Designing a minibinder against an ABM domain-containing protein

A leucine set among alanines marks the binding site on this target, an ABM domain-containing protein from Microbacteriaceae. These residues form a nonpolar patch across two helices, with charged side chains at its edges.

Target sequence: MGGAPLIAKMVLLTVRDDRRNELLALLEATRVASTREPGTLQWQLHDDSDDPTTLALYESFLNENAVEEHDRSAAAIALVAAFDDCLAAPPIVHLLHTRQTGT

Starting design: MARRRRRRRRLSKREDREFKRLMRRIRKLIRKAAKVGDDNLVEFLEGFAKIMENNPDDFPIDAYEKLLEFIIELFNKRLKERSR

Predicted starting complex, target first:
């Protein structure tokens, strides 16, 4: 199996004001669990400087198997399952492959 | 950059009892996950428990209880030895 580019996700979450802390608790638990996943290379949560309802999540993975293992994890299952109750709109998800450069 | 360790603000006696009950419930769930060998679920639940312990000021106890009940329901089937 030849080497493939790293896989990333950029996720925008529009959070209900009265459910923000619940979702933040699940997000932080997922971040902590992700630090122990060997194929999850980055899992970073960002606040939007101008919009308190928006959180942005950047994830990167070694390969497709790593994505699948992360998606099957208890943390990811709980987080995704909470979206209907905690988000004001469906999440916006971009699945990305790292652009190959000259080196 | 400053890390803040938030202590609980003064909880009423009722709130303190409710929080202690919540922590016992999550520890019971952790034990169930450990018994079936689900290390991934154990690590998730331990992380969740730490978050609850460290952030009581800004997260009402009833919201923690609802979230824990959600988690219990979500993983109930995974914790059984066999599905029905």
């Amino acid at each position: 199996m030849g080497g493939a580019p790293l896989i990333a996700k950029m996720v925008l979450l529009t959070v209900r004001d009265d459910r923000r802390n619940e979702l933040l608790a699940l997000l932080e638990a997922t971040r902590v669990a992700s630090t122990r996943e060997p194929g999850t290379l980055q899992w970073q949560l960002h606040d939007d400087s101008d919009d308190p309802t928006t959180l942005a999540l950047y994830e990167s993975f070694l390969n497709e198997n790593a994505v699948e293992e992360h998606d099957r994890s208890a943390a990811a299952i709980a987080l995704v399952a909470a979206f209907d109750d905690c988000l004001a709109a469906p999440p916006i998800v971009h699945l990305l492959h790292t652009r190959q450069t000259g080196t | 950059m400053a890390r803040r360790r938030r202590r609980r603000r003064r909880l009423s006696k009722r709130e303190d009892r409710e929080f202690k009950r919540l922590m016992r419930r999550i520890r019971k769930l952790i034990r169930k996950a450990a018994k079936v060998g689900d290390d991934n679920l154990v690590e998730f639940l331990e992380g969740f428990a730490k978050i609850m312990e460290n952030n009581p000021d800004d997260f009402p106890i009833d919201a923690y209880e609802k979230l824990l009940e959600f988690i219990i329901e979500l993983f109930n089937k995974r914790l059984k030895e066999r599905s029905r």

All structures and outcomes below are computed rather than measured, so they are plausible but unconfirmed.

That leucine is target L26, which the starting binder touches with F44 from its second helix and L67 from its third. Binder L41, F70, L74 and F75 cover the neighboring target helix, from A74 to A82. Each trial alters the best design so far, initially the starting design, and is compared with it.

1. Problem: What does F70L, in the binder's third helix, do to predicted binding? Solution: Computed binding goes down sharply, and the starting design stays. Binder F70 rests against target A81 and A82, whereas the leucine variant has no reliable placement on the target. Alanines offer only a methyl group each, so a broad ring may cover them better than a smaller, branched side chain.

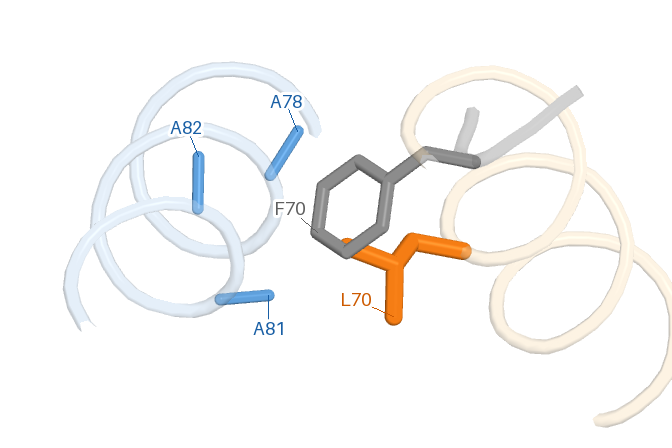
Binder F70L is shown with the old side chain in gray, the new one in orange, and target A78, A81 and A82 in blue. In every panel, a dashed line is a polar contact in that particular model; the text goes by what most predictions agree on, which may be fewer bonds.

2. Problem: How do A63H and L67F fare together in the binder's third helix? Solution: The pair is computed to be highly unfavorable and is dropped. Binder A63 grazes target E22, and L67 lies against target E22 and L26. With both enlarged, the bound arrangement becomes uncertain. Crowding is plausible, but this trial cannot assign it to either substitution.

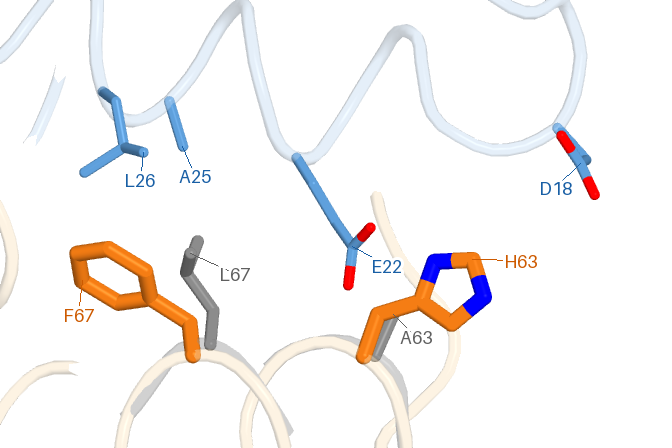
Binder A63H and L67F are laid onto the earlier design's pose, beside target D18, E22, A25 and L26.

3. Problem: What follows from F75L, farther along the same binder helix? Solution: It is predicted to diminish binding greatly, so F75 stays. The ring spans target A74, I77 and A78, and without it the binder finds no convincing position. Leucine is also hydrophobic, which suggests that reach and shape matter here too.

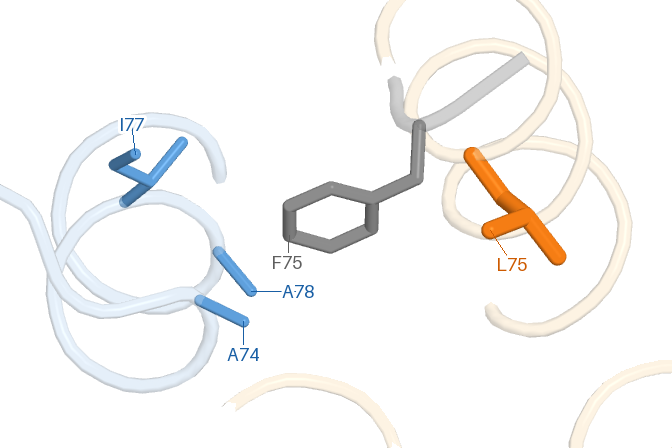
Binder F75L is overlaid on the earlier design's pose, with target A74, I77 and A78.

4. Problem: What is the effect of L41Y in the binder's second helix? Solution: Computed binding falls steeply, and leucine is retained. Binder L41 sits against target A74, while the tyrosine variant cannot be placed with confidence. A long, rigid ring with a polar tip may fit poorly against this small nonpolar residue.

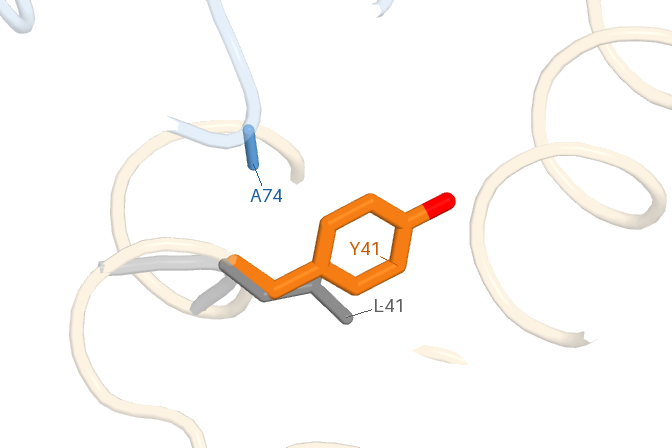
Binder L41Y is superimposed on the earlier design's pose, next to target A74.

5. Problem: What happens when G47M in the binder's second helix joins L67R in its third? Solution: Predicted binding is far weaker, and neither is kept. Binder G47 has no persistent target contact, L67 touches target E22 and L26, and the variant's placement is unresolved. Arginine could in principle pair with E22, but it also brings charge toward nonpolar L26, while methionine needs room that glycine does not. Either could be responsible.

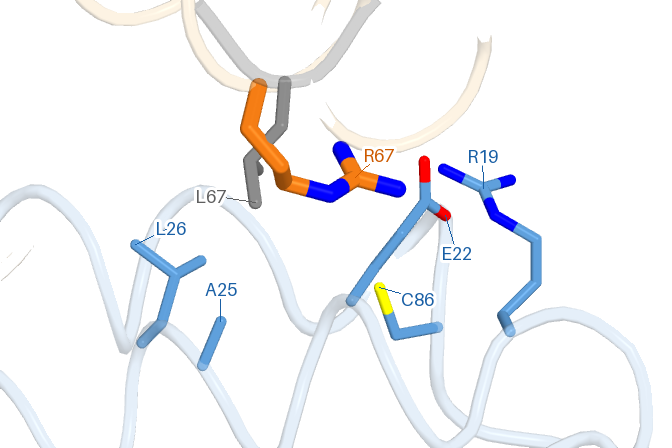
Binder L67R is laid onto the earlier design's pose, among target R19, E22, A25, L26 and C86.

6. Problem: How does the binder respond to F48T in its second helix? Solution: The substitution is computed to be strongly unfavorable, so F48 remains. Its ring only brushes target A25 and A29, yet threonine leaves no dependable bound arrangement. Such light contacts hardly explain the loss. The ring may support the binder's own fold, and threonine is also a poorer helix former.

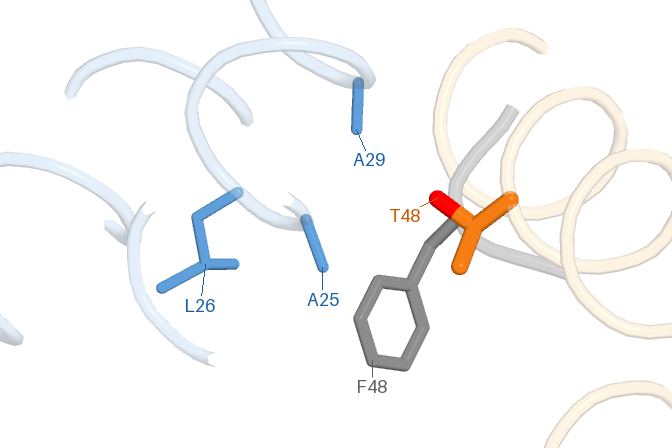
Binder F48T is overlaid on the earlier design's pose, near target A25, L26 and A29.

7. Problem: What does a larger ring, F70W, do in the binder's third helix? Solution: Computed binding drops a long way, and the starting design stands. Phenylalanine's fit against target A81 and A82 gives way to an uncertain placement of the whole binder. Taken with F70L, this suggests a spot that is selective for size and shape.

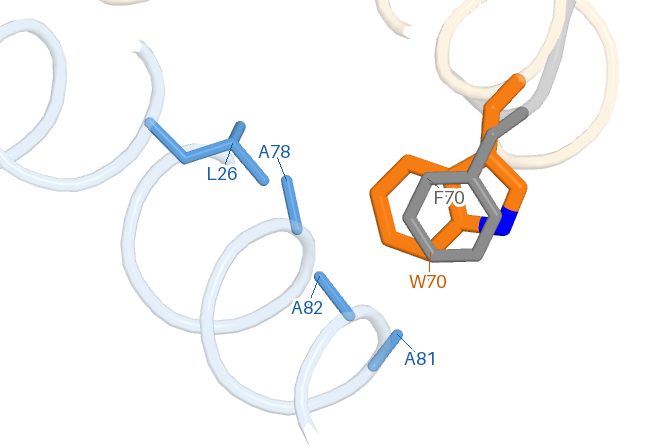
Binder F70W appears with target L26, A78, A81 and A82.

8. Problem: What comes of K66R, which keeps a positive charge in the binder's third helix? Solution: Computed binding goes up, and K66R is carried forward. Lysine scarcely reaches target E22, whereas arginine lies against it and forms a salt bridge, probably helped by its longer reach and broad charged tip. That gain appears to outweigh the nearby like charge of target R19 and the loss of binder F75's contact with target I77.

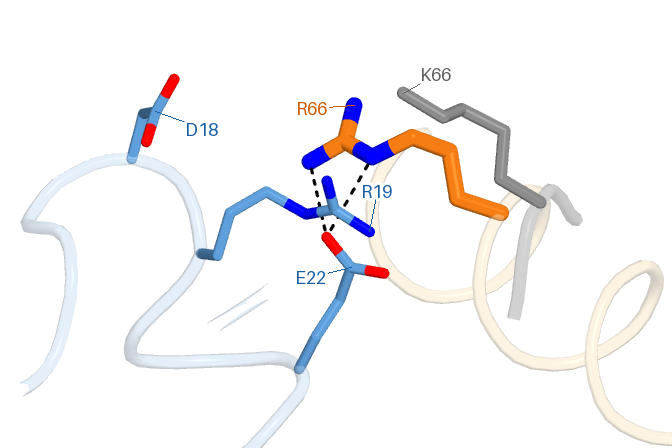
Binder K66R is shown beside target D18, R19 and E22.

9. Problem: How does N76E, in the binder's third helix, affect the design carrying R66? Solution: It is predicted to boost binding and joins the best design so far. Neither asparagine nor glutamate touches the target consistently, so contacts do not explain the gain. Glutamate's greater tendency to form helices is one possible reason.

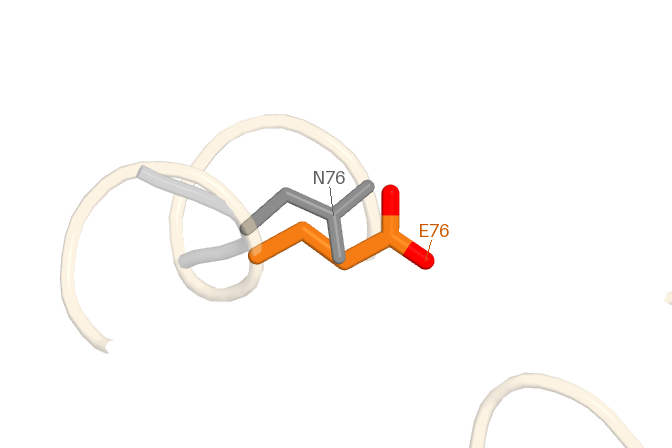
Binder N76E is shown with no target residue close enough to be drawn.

10. Problem: What does binder L67F do without an accompanying substitution? Solution: It is computed to be very unfavorable, and L67 stays. Leucine rests on target L26 in this design, while phenylalanine leaves the binder without a well-defined position. The ring may be too bulky, and it could account for the loss in trial 2, although A63H remains untested alone.

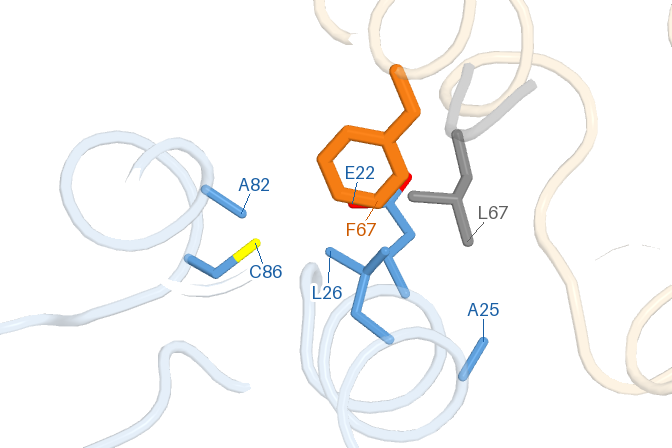
Binder L67F appears among target E22, A25, L26, A82 and C86.

11. Problem: What is the result of L41P in the binder's second helix? Solution: Computed binding goes far down, and the substitution is discarded. Proline only skims target A74, where leucine makes a fuller contact. Binder N40 gains packing against A74, while binder R66 loses packing against target R19. Proline probably covers the alanine less well and may also disturb the helix.

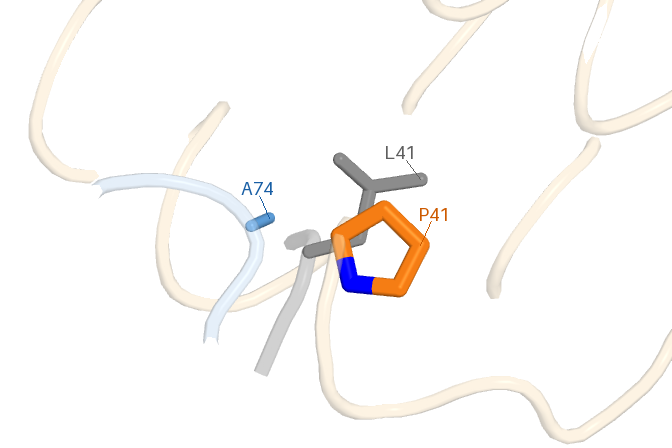
Binder P41, from L41P, is shown next to target A74.

12. Problem: How does F70I fare in the binder's third helix? Solution: A large loss of binding is predicted, so F70 is kept. Isoleucine holds on to target A81 but misses A82, and binder L74 shifts from target A78 to I77. A shorter, branched side chain seems unable to span both alanines as the ring does.

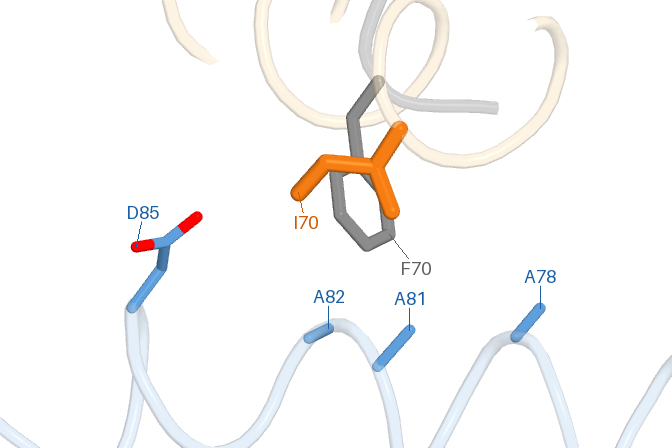
Binder F70I is shown with target A78, A81, A82 and D85.

13. Problem: What do R14E in the binder's first helix and F59Y in a binder loop do together? Solution: The pair is computed to be favorable, and both are carried forward. Binder F59 touches target N21 and E22, whereas Y59 lies along N21, L24 and A25. Binder I51, A63 and Y64 also gain contacts with target V32, N21 and A25, respectively. Binder position 14 makes no lasting target contact in either form. Tyrosine may reseat the loop, and glutamate may ease repulsion in a very positive helix, but their contributions cannot be separated.

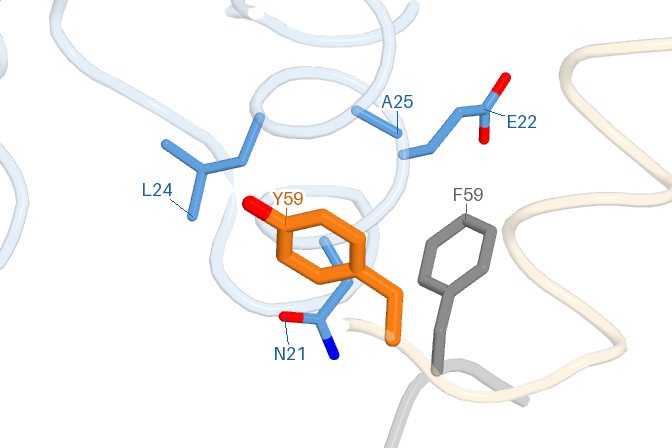
Binder F59Y appears beside target N21, E22, L24 and A25.

14. Problem: What happens with binder L67I, which changes branching but not size? Solution: Computed binding goes down, and leucine remains. Isoleucine preserves the contacts with target E22 and L26 but loses A25. Branching closer to the backbone probably makes a poorer match to this surface.

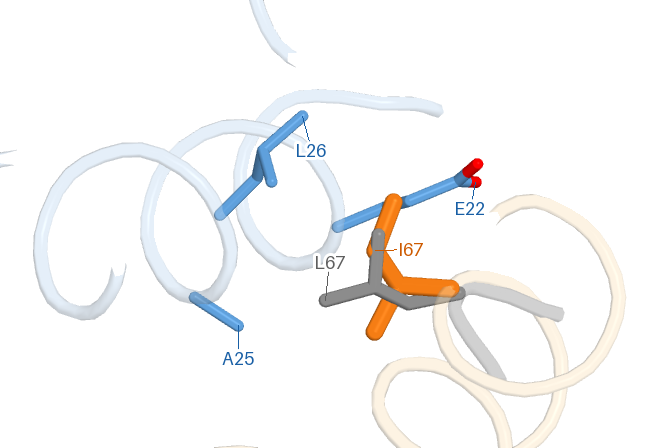
Binder L67I is shown with target E22, A25 and L26.

15. Problem: What is the effect of P56E, in the binder's loop, combined with F70L? Solution: Together they are predicted to diminish binding severely, and both are dropped. Binder position 56 has no regular target contact before or after. L70 keeps target A82 but loses A81, and binder A63 loses target N21. New contacts from binder R66 to target R19 and from binder L74 to target I77 apparently do not compensate. Trial 1 makes F70L the likelier cause, without clearing P56E.

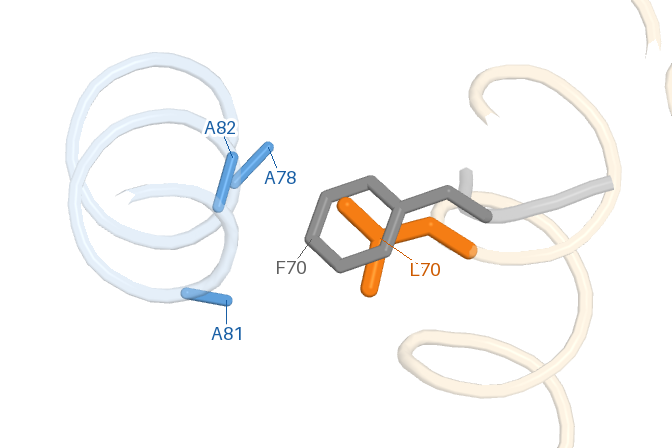
Binder F70L appears next to target A78, A81 and A82.

16. Problem: How does binder P56E fare when paired with E43G in the second helix? Solution: This pair is computed to be unfavorable, leaving the best design so far unchanged. Binder position 43 only grazes target R36 in either form, and position 56 still lacks a stable contact. Binder R66 gains packing against target E22, but binder I51, A63 and L67 lose target V32, N21 and A25, respectively. Adding glycine or removing proline could loosen the backbone, though neither is tested alone.

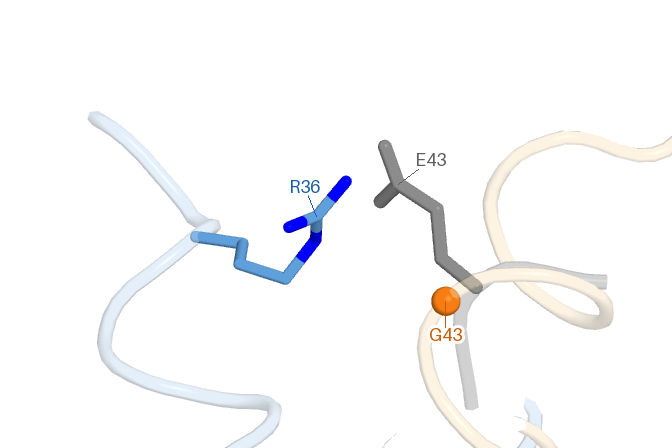
Binder E43G is shown beside target R36.

The best design overall comes from trial 13 and carries R14E, F59Y, K66R and N76E. Its computed binding is far better than that of the starting design, and its interface is predicted with confidence.

Final design: MARRRRRRRRLSKEEDREFKRLMRRIRKLIRKAAKVGDDNLVEFLEGFAKIMENNPDDYPIDAYERLLEFIIELFEKRLKERSR

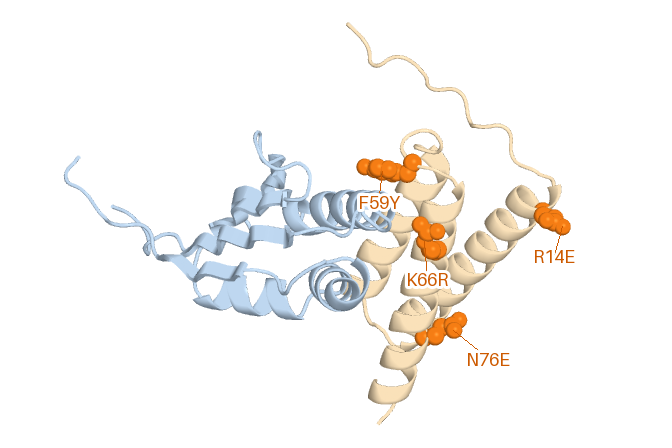
The whole final complex is shown with the target in pale blue, the binder in pale orange, and the side chains that differ from the start as orange spheres.

For this target, the predictions favor closely fitted hydrophobic side chains over the alanine-rich helices. The binder does best with leucine at 41 against target A74, leucine at 67 against target E22, A25 and L26, phenylalanine at 70 across target A81 and A82, and phenylalanine at 75 over target A74, I77 and A78. Binder F48, near target A29, is preferred to threonine. Binder N40, F44, I51 and L74 also carry the interface, with N40 hydrogen bonding to the backbone of target A74, but no alternatives to them are tested.

At the edge of the site, the predictions favor binder R66 for a salt bridge to target E22, and binder Y59, tested only together with E14, along target N21, L24 and A25. Binder E76 is favored without a steady target contact. They argue against shrinking, enlarging or rebranching the fitted hydrophobic residues and, more tentatively, against substitutions that may loosen the backbone holding them in place.